# Designing a minibinder against a DUF3861 domain-containing protein

The target is a DUF3861 domain-containing protein.

Target sequence: MEKKTNKYKLTLEQVSVRKDDATLSEPIVLEFENHDEIFNIIEVLRKKNLFNDENQSVEFAIGLKMFSEVMLKNKTNPLFENFSPAFVEFMKKLKS

Starting binder: GLPSFAEILRAALEADFEELEKVAKQMQALAQAALYVSNWEGEYEEGSDEYLLNYFTEEEIRLMKELQAKYDAEKAKRNQ

In silico complex, binder last:
């Protein structure tokens, strides 16, 4: 069975530090695949206008996709025990 | 380490109803999560293998269908 996937690169770069005597962390570059079109999901969530800060829809979309991907690919990890029903209920509310 | 999801499904297929039901409900929630995470613009029909293959192997999907059928049959017996 042939599977198609999107390939993404996510970069997290610290551009300033809170404390004067701290140094900037090295950037993290994460390459990953996802079958979903994440940029379309960002636009769907922007159109829902759920948050006052327009950037929060982007933050939320990326965070949701990254979290849910890890959860669904690590189904047996005890960290997620009994969480899936609550997550489904959350998703129902989000999409209503 | 942790058992694989396939091992959990296989064990549940041979377990008593209490364990079968626990695993079936976990499986159902995971499948629903996969659908909701994947289906934003009507890309997928519920129950199709396409979105499930993003998160489950073909073997896992076969076992999930077998477990669902067994759970439904056992539950029906207990409702009579």
């Amino acid at each position: 069975m042939e599977k198609k996937t999107n390939k993404y690169k996510l970069t997290l770069e610290q551009v300033s530090v809170r404390k004067d005597d701290a140094t900037l962390s090295e950037p993290i570059v994460l390459e990953f695949e996802n079958h979903d079109e994440i940029f379309n999901i960002i636009e769907v969530l922007r159109k829902k206008n759920l948050f006052n800060d327009e950037n929060q829809s982007v933050e939320f979309a990326i965070g949701l996709k990254m979290f849910s991907e890890v959860m669904l690919k690590n189904k047996t990890n005890p960290l997620f025990e009994n969480f899936s029903p609550a997550f489904v209920e959350f998703m129902k509310k989000l999409k209503s | 380490g942790l058992p694989s999801f396939a091992e959990i499904l296989r064990a549940a297929l041979e377990a008593d109803f209490e364990e079968l039901e626990k695993v079936a409900k976990q499986m159902q929630a995971l499948a629903q999560a996969a659908l909701y995470v994947s289906n934003w613009e009507g890309e997928y029909e519920e129950g199709s293998d396409e979105y499930l293959l993003n998160y489950f192997t073909e073997e896992e999907i076969r076992l999930m269908k077998e477990l669902q059928a067994k759970y439904d049959a056992e539950k029906a017996k207990r409702n009579q």

Every structure here is predicted, and every binding outcome is inferred from those structures, not measured.

## Helix 3 and its neighboring loop

In round 1, N54Q in the binder is expected to raise affinity. N54, in helix 3, packs against and hydrogen-bonds to target H35. The longer glutamine bonds to the H35 backbone and also reaches target N34 and E69, while binder Y44 and E50 gain contacts nearby. Extra reach probably helps connect this polar patch, and the variant becomes the template, the best design so far.

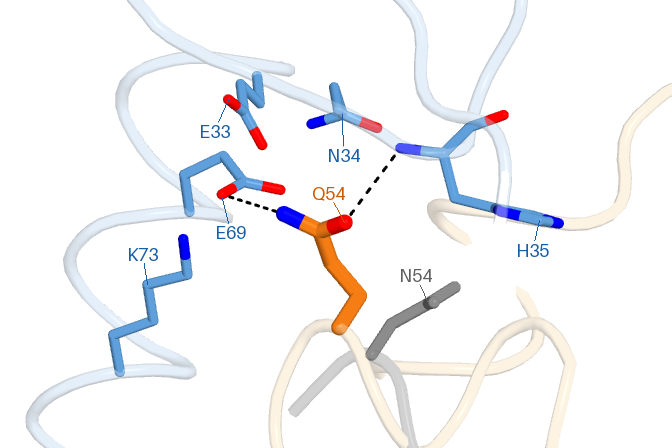
N54Q with target E33, N34, H35, E69 and K73, showing the old side chain in gray, the new one in orange and target residues in blue. Throughout, dashed lines are the polar contacts of just the one model drawn; the text counts only contacts that most of the models share.

Round 2 combines E50P and E60N, giving a worse predicted binder than the template. E50 loses its hydrogen bond and packing with target H35, and position 60, in helix 4, stops grazing target K75. Proline may also strain helix 3, but the effects cannot be separated here.

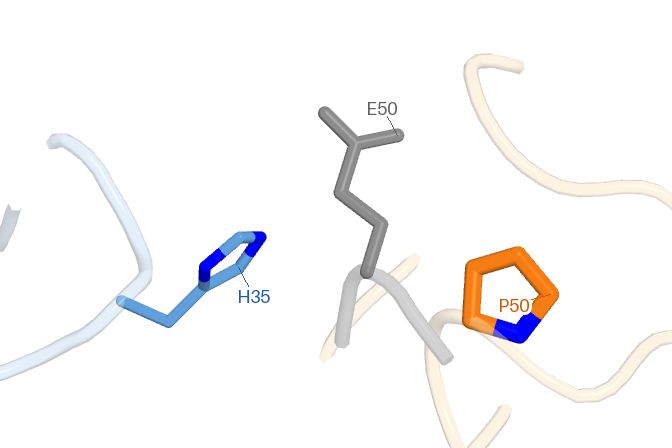
E50P with target H35.

For F56Y in round 3, the model indicates impaired binding. Both rings pack against target K75 from the loop after helix 3, so the contacts do not explain the decline.

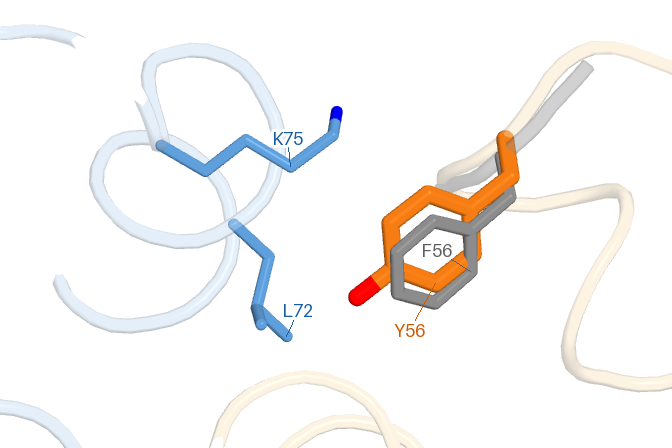
F56Y with target L72 and K75.

## The hydrophobic patch and surrounding contacts

Round 4 makes W40F, which is predicted to be affinity-neutral. In the loop after helix 2, tryptophan lies against target I41, L45, L64, M91, L94 and K95. Phenylalanine keeps only I41, L45 and K95, but binder V37 picks up M91, perhaps compensating. The template keeps W40.

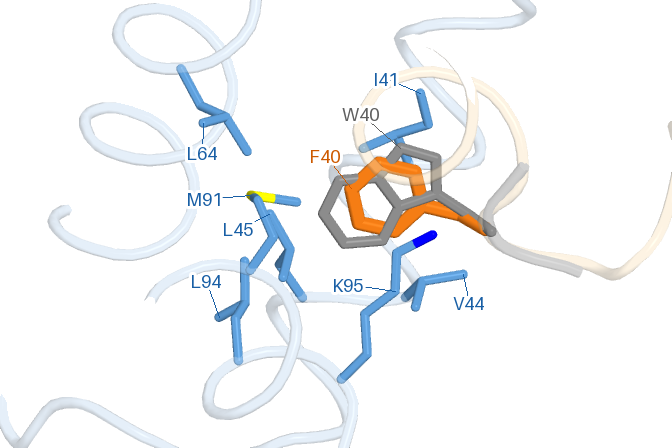
W40F with target I41, V44, L45, L64, M91, L94 and K95.

With F5W and Y55F in round 5, recognition of the target is expected to deteriorate. In helix 1, W5 adds target T76 to the existing K75 contact. In helix 3, F55 still rests on target E69 and L72 but loses K73 and the hydrogen bond to E69. The missing hydroxyl is a plausible cause, although neither mutation is tested alone.

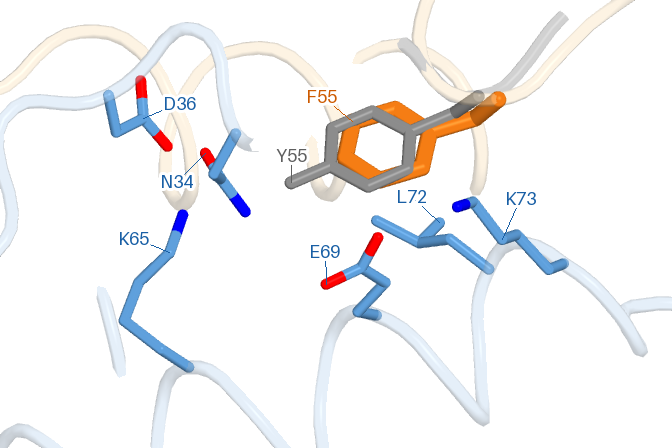
Y55F with target N34, D36, K65, E69, L72 and K73.

In round 6, N39A is expected to lower affinity. This loop position bonds to target K95 through its backbone, and alanine preserves that bond. Asparagine may support the loop's shape, something the contacts cannot show.

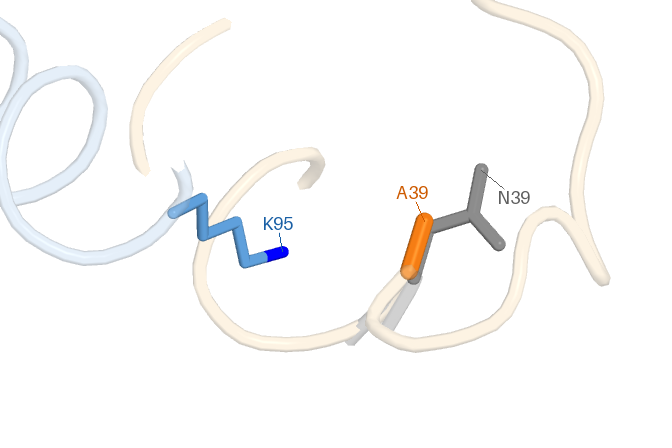
N39A with target K95.

The Q32R variant of round 7 is a worse predicted binder than the template. Both residues pack against target V88 from helix 2, but arginine places a positive charge near target K92. Repulsion is a likely explanation.

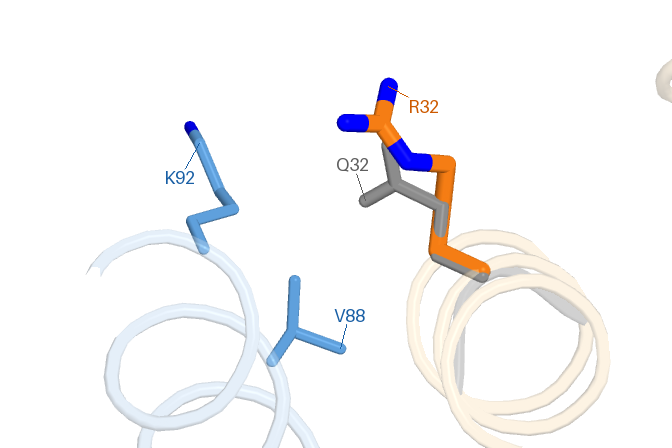
Q32R with target V88 and K92.

Round 8 pairs Y36L with W40F, and the model indicates improved binding. In helix 2, L36 gives up tyrosine's contact with target K92 but retains V88, M91 and K95, including the backbone bond. F40 behaves as in round 4. Since W40F alone was neutral, the gain points to leucine, which may fit this largely nonpolar surface better, at least beside F40. Both mutations enter the template.

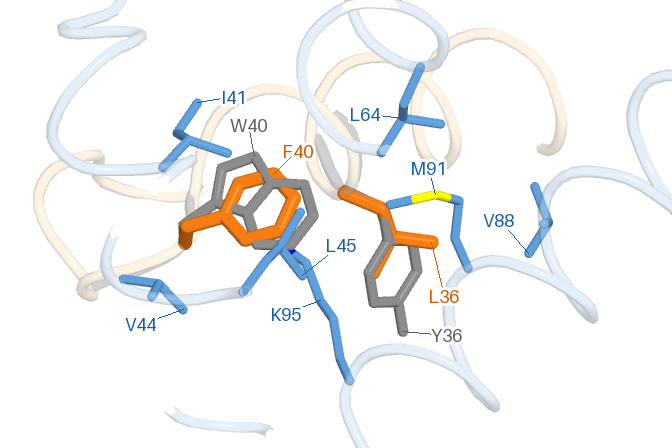
Y36L and W40F with target I41, V44, L45, L64, V88, M91 and K95.

In round 9, A29P with E41D is predicted to be affinity-neutral. Proline keeps alanine's packing against target S84 and P85 from helix 2. The shorter D41 retains the loop's negative charge but no longer reaches target V44. The template is unchanged.

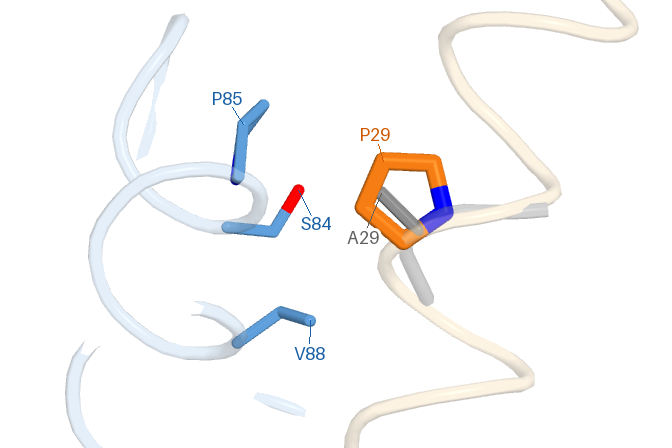
A29P with target S84, P85 and V88.

With F5Y and V37A in round 10, recognition should continue about unaltered in the model. Y5 adds a contact with target T76. In helix 2, A37 keeps its backbone bond to target K65 but loses S68, F87 and M91. Binder F40 now touches M91 and binder A34 meets target L72, possibly offsetting the loss. Neither mutation is kept.

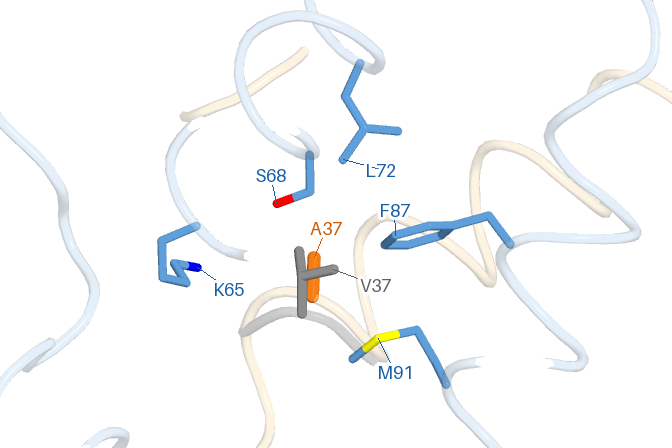
V37A with target K65, S68, L72, F87 and M91.

In round 11, E41A is expected to lower affinity sharply. Alanine loses target V44, but so did aspartate in the neutral pair of round 9, which suggests that the carboxylate matters more than this packing. The effects also spread: binder Q54 loses its bonds to target E33 and E69, and binder E60 loses a salt bridge with target K75.

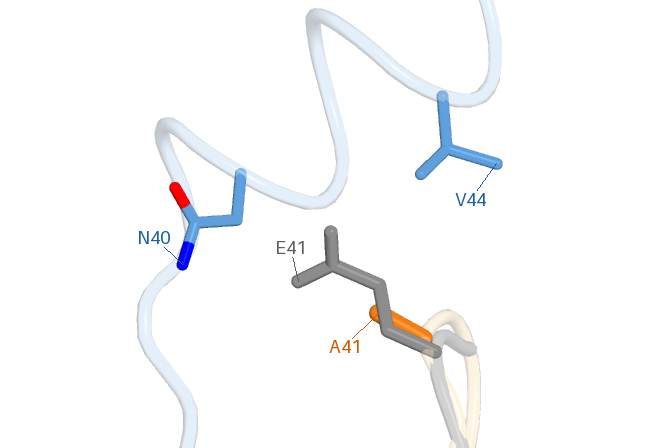
E41A with target N40 and V44.

## Helix 1 and the target's T76 loop

The I8V variant of round 12 is a better predicted binder than the template. Isoleucine packs against target T76, whereas valine only brushes it. Binder F5 now meets T76, binder L2 meets target N77, and binder S38 bonds to target D36. The smaller side chain may let its neighbors settle closer, and V8 joins the template.

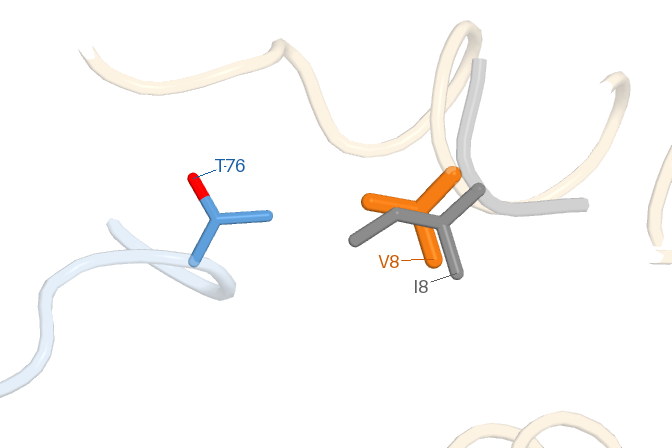
I8V with target T76.

For F5Y alone in round 13, the model indicates essentially unaltered binding. Either ring lies against target K75 and T76, and the hydroxyl finds no hydrogen-bond partner on the target. F5 stays.

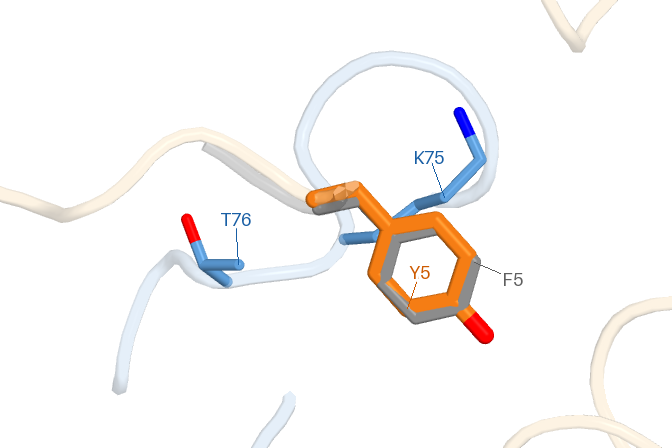
F5Y with target K75 and T76.

## Around target H35 and D36

Round 14 makes Y44E, which is predicted to be affinity-reducing. From its loop, Y44 packs against target H35 and bonds to D36. Glutamate holds neither contact, and binder S38 also loses D36. An acid is probably a poor substitute for a hydrogen-bond donor beside aspartate.

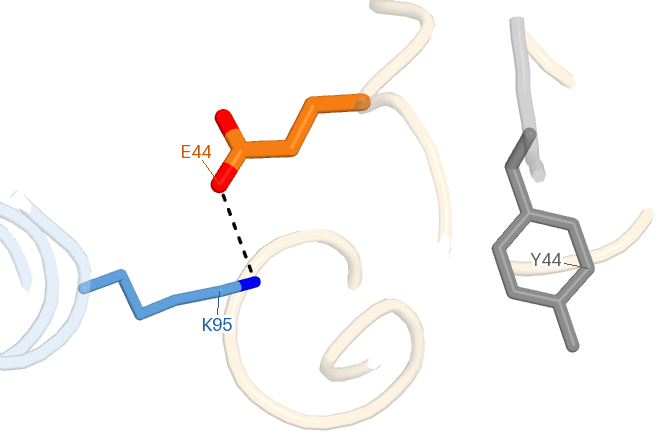
Y44E with target K95, the old binder being laid onto the new pose.

With N39S and Y44R in round 15, recognition is expected to deteriorate greatly. S39 still bonds to target K95, though no longer through its backbone. R44 makes no lasting target contact, despite a charge that might suit D36. Both replacements of Y44 thus forfeit the contacts of its ring and hydroxyl, but N39S may share the blame here.

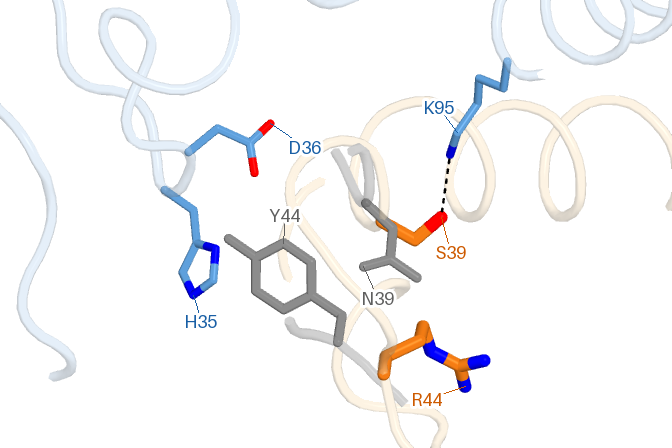
N39S and Y44R with target H35, D36 and K95.

In round 16, E50P alone is expected to lower affinity sharply. Position 50 again loses target H35, and binder Y44 lets go of both H35 and D36. Proline is therefore harmful without E60N, whether through the missing carboxylate, a distorted helix 3 or both.

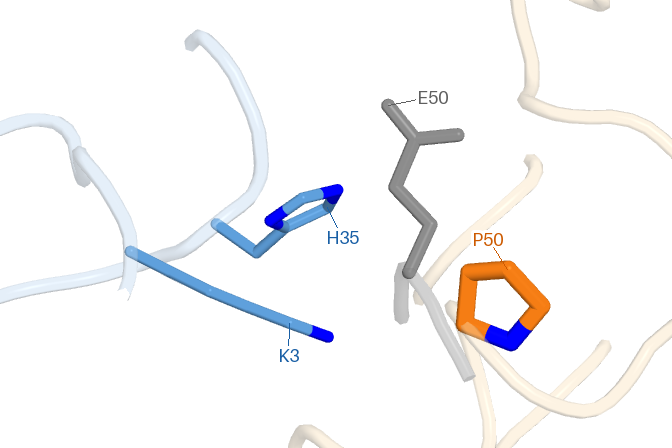
E50P with target K3 and H35.

## Helix 2 and the N-terminal loop

The V37L variant of round 17 is a worse predicted binder than the template. Leucine keeps valine's contacts and adds target L64, yet binder F40 loses target L45, and binder S38 and Y44 lose target D36. As alanine was tolerated alongside F5Y, the problem may be excess bulk displacing neighbors.

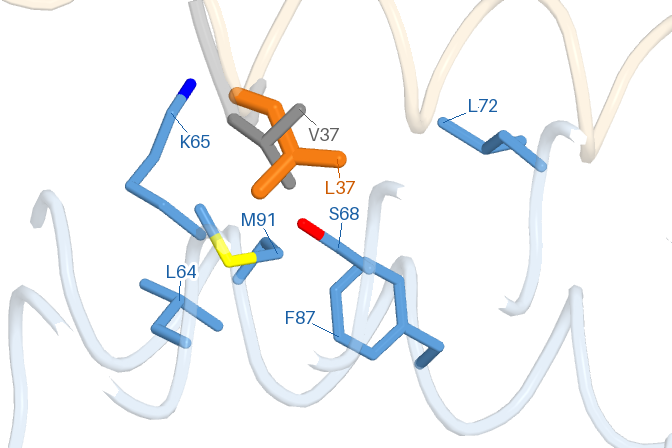
V37L with target L64, K65, S68, L72, F87 and M91.

For S4N in round 18, the model indicates little change in binding. Both residues merely graze target T76 from the N-terminal loop, although the distant bond from binder S38 to target D36 disappears. The template keeps S4.

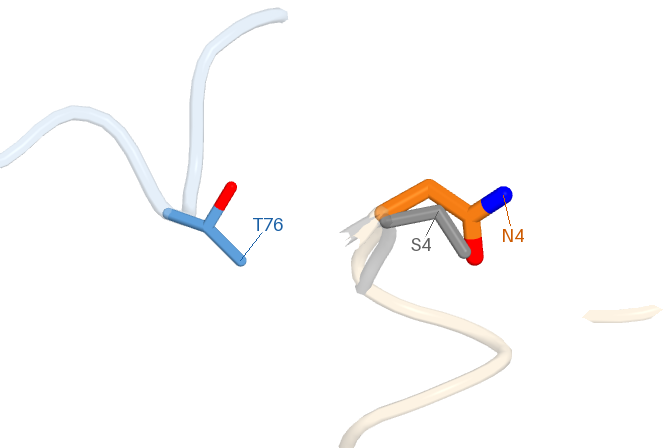
S4N with target T76.

## What this target wants

The best design is the round 12 template, carrying I8V, Y36L, W40F and N54Q. It has a confidently modelled interface and is predicted to bind far better than the starting design.

Final binder: GLPSFAEVLRAALEADFEELEKVAKQMQALAQAALLVSNFEGEYEEGSDEYLLQYFTEEEIRLMKELQAKYDAEKAKRNQ

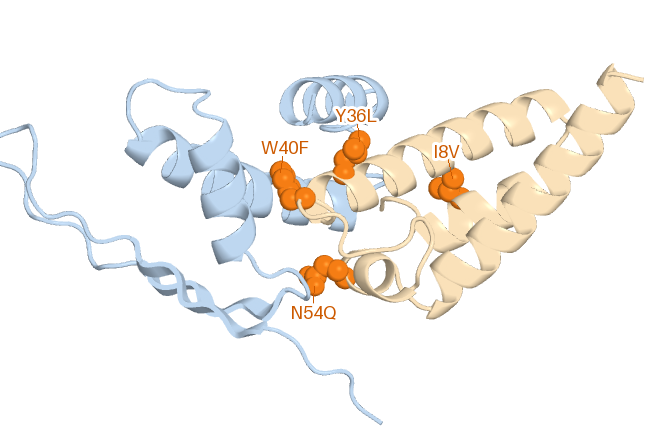
The final complex, with the target in pale blue, the binder in pale orange and side chains that differ from the start as orange spheres.

The predictions favor moderately sized hydrophobic side chains against target I41, L45, F87, V88 and M91: leucine at binder position 36, valine at 37 and an aromatic ring at 40. Along target K75 and T76, they favor valine at binder position 8, phenylalanine or tyrosine at 5, and phenylalanine at 56. More contacts do not reliably mean better predicted binding.

Around target H35, D36 and E69, they favor hydrogen-bonding side chains with enough reach: binder Y44, E50, Q54 and probably Y55. They also favor keeping binder N39 and an acidic residue at 41. The changes they discourage most clearly are proline at binder position 50, alanine at 39 or 41, charge in place of Y44, leucine at 37, tyrosine at 56, and a positive charge at 32 beside target K92.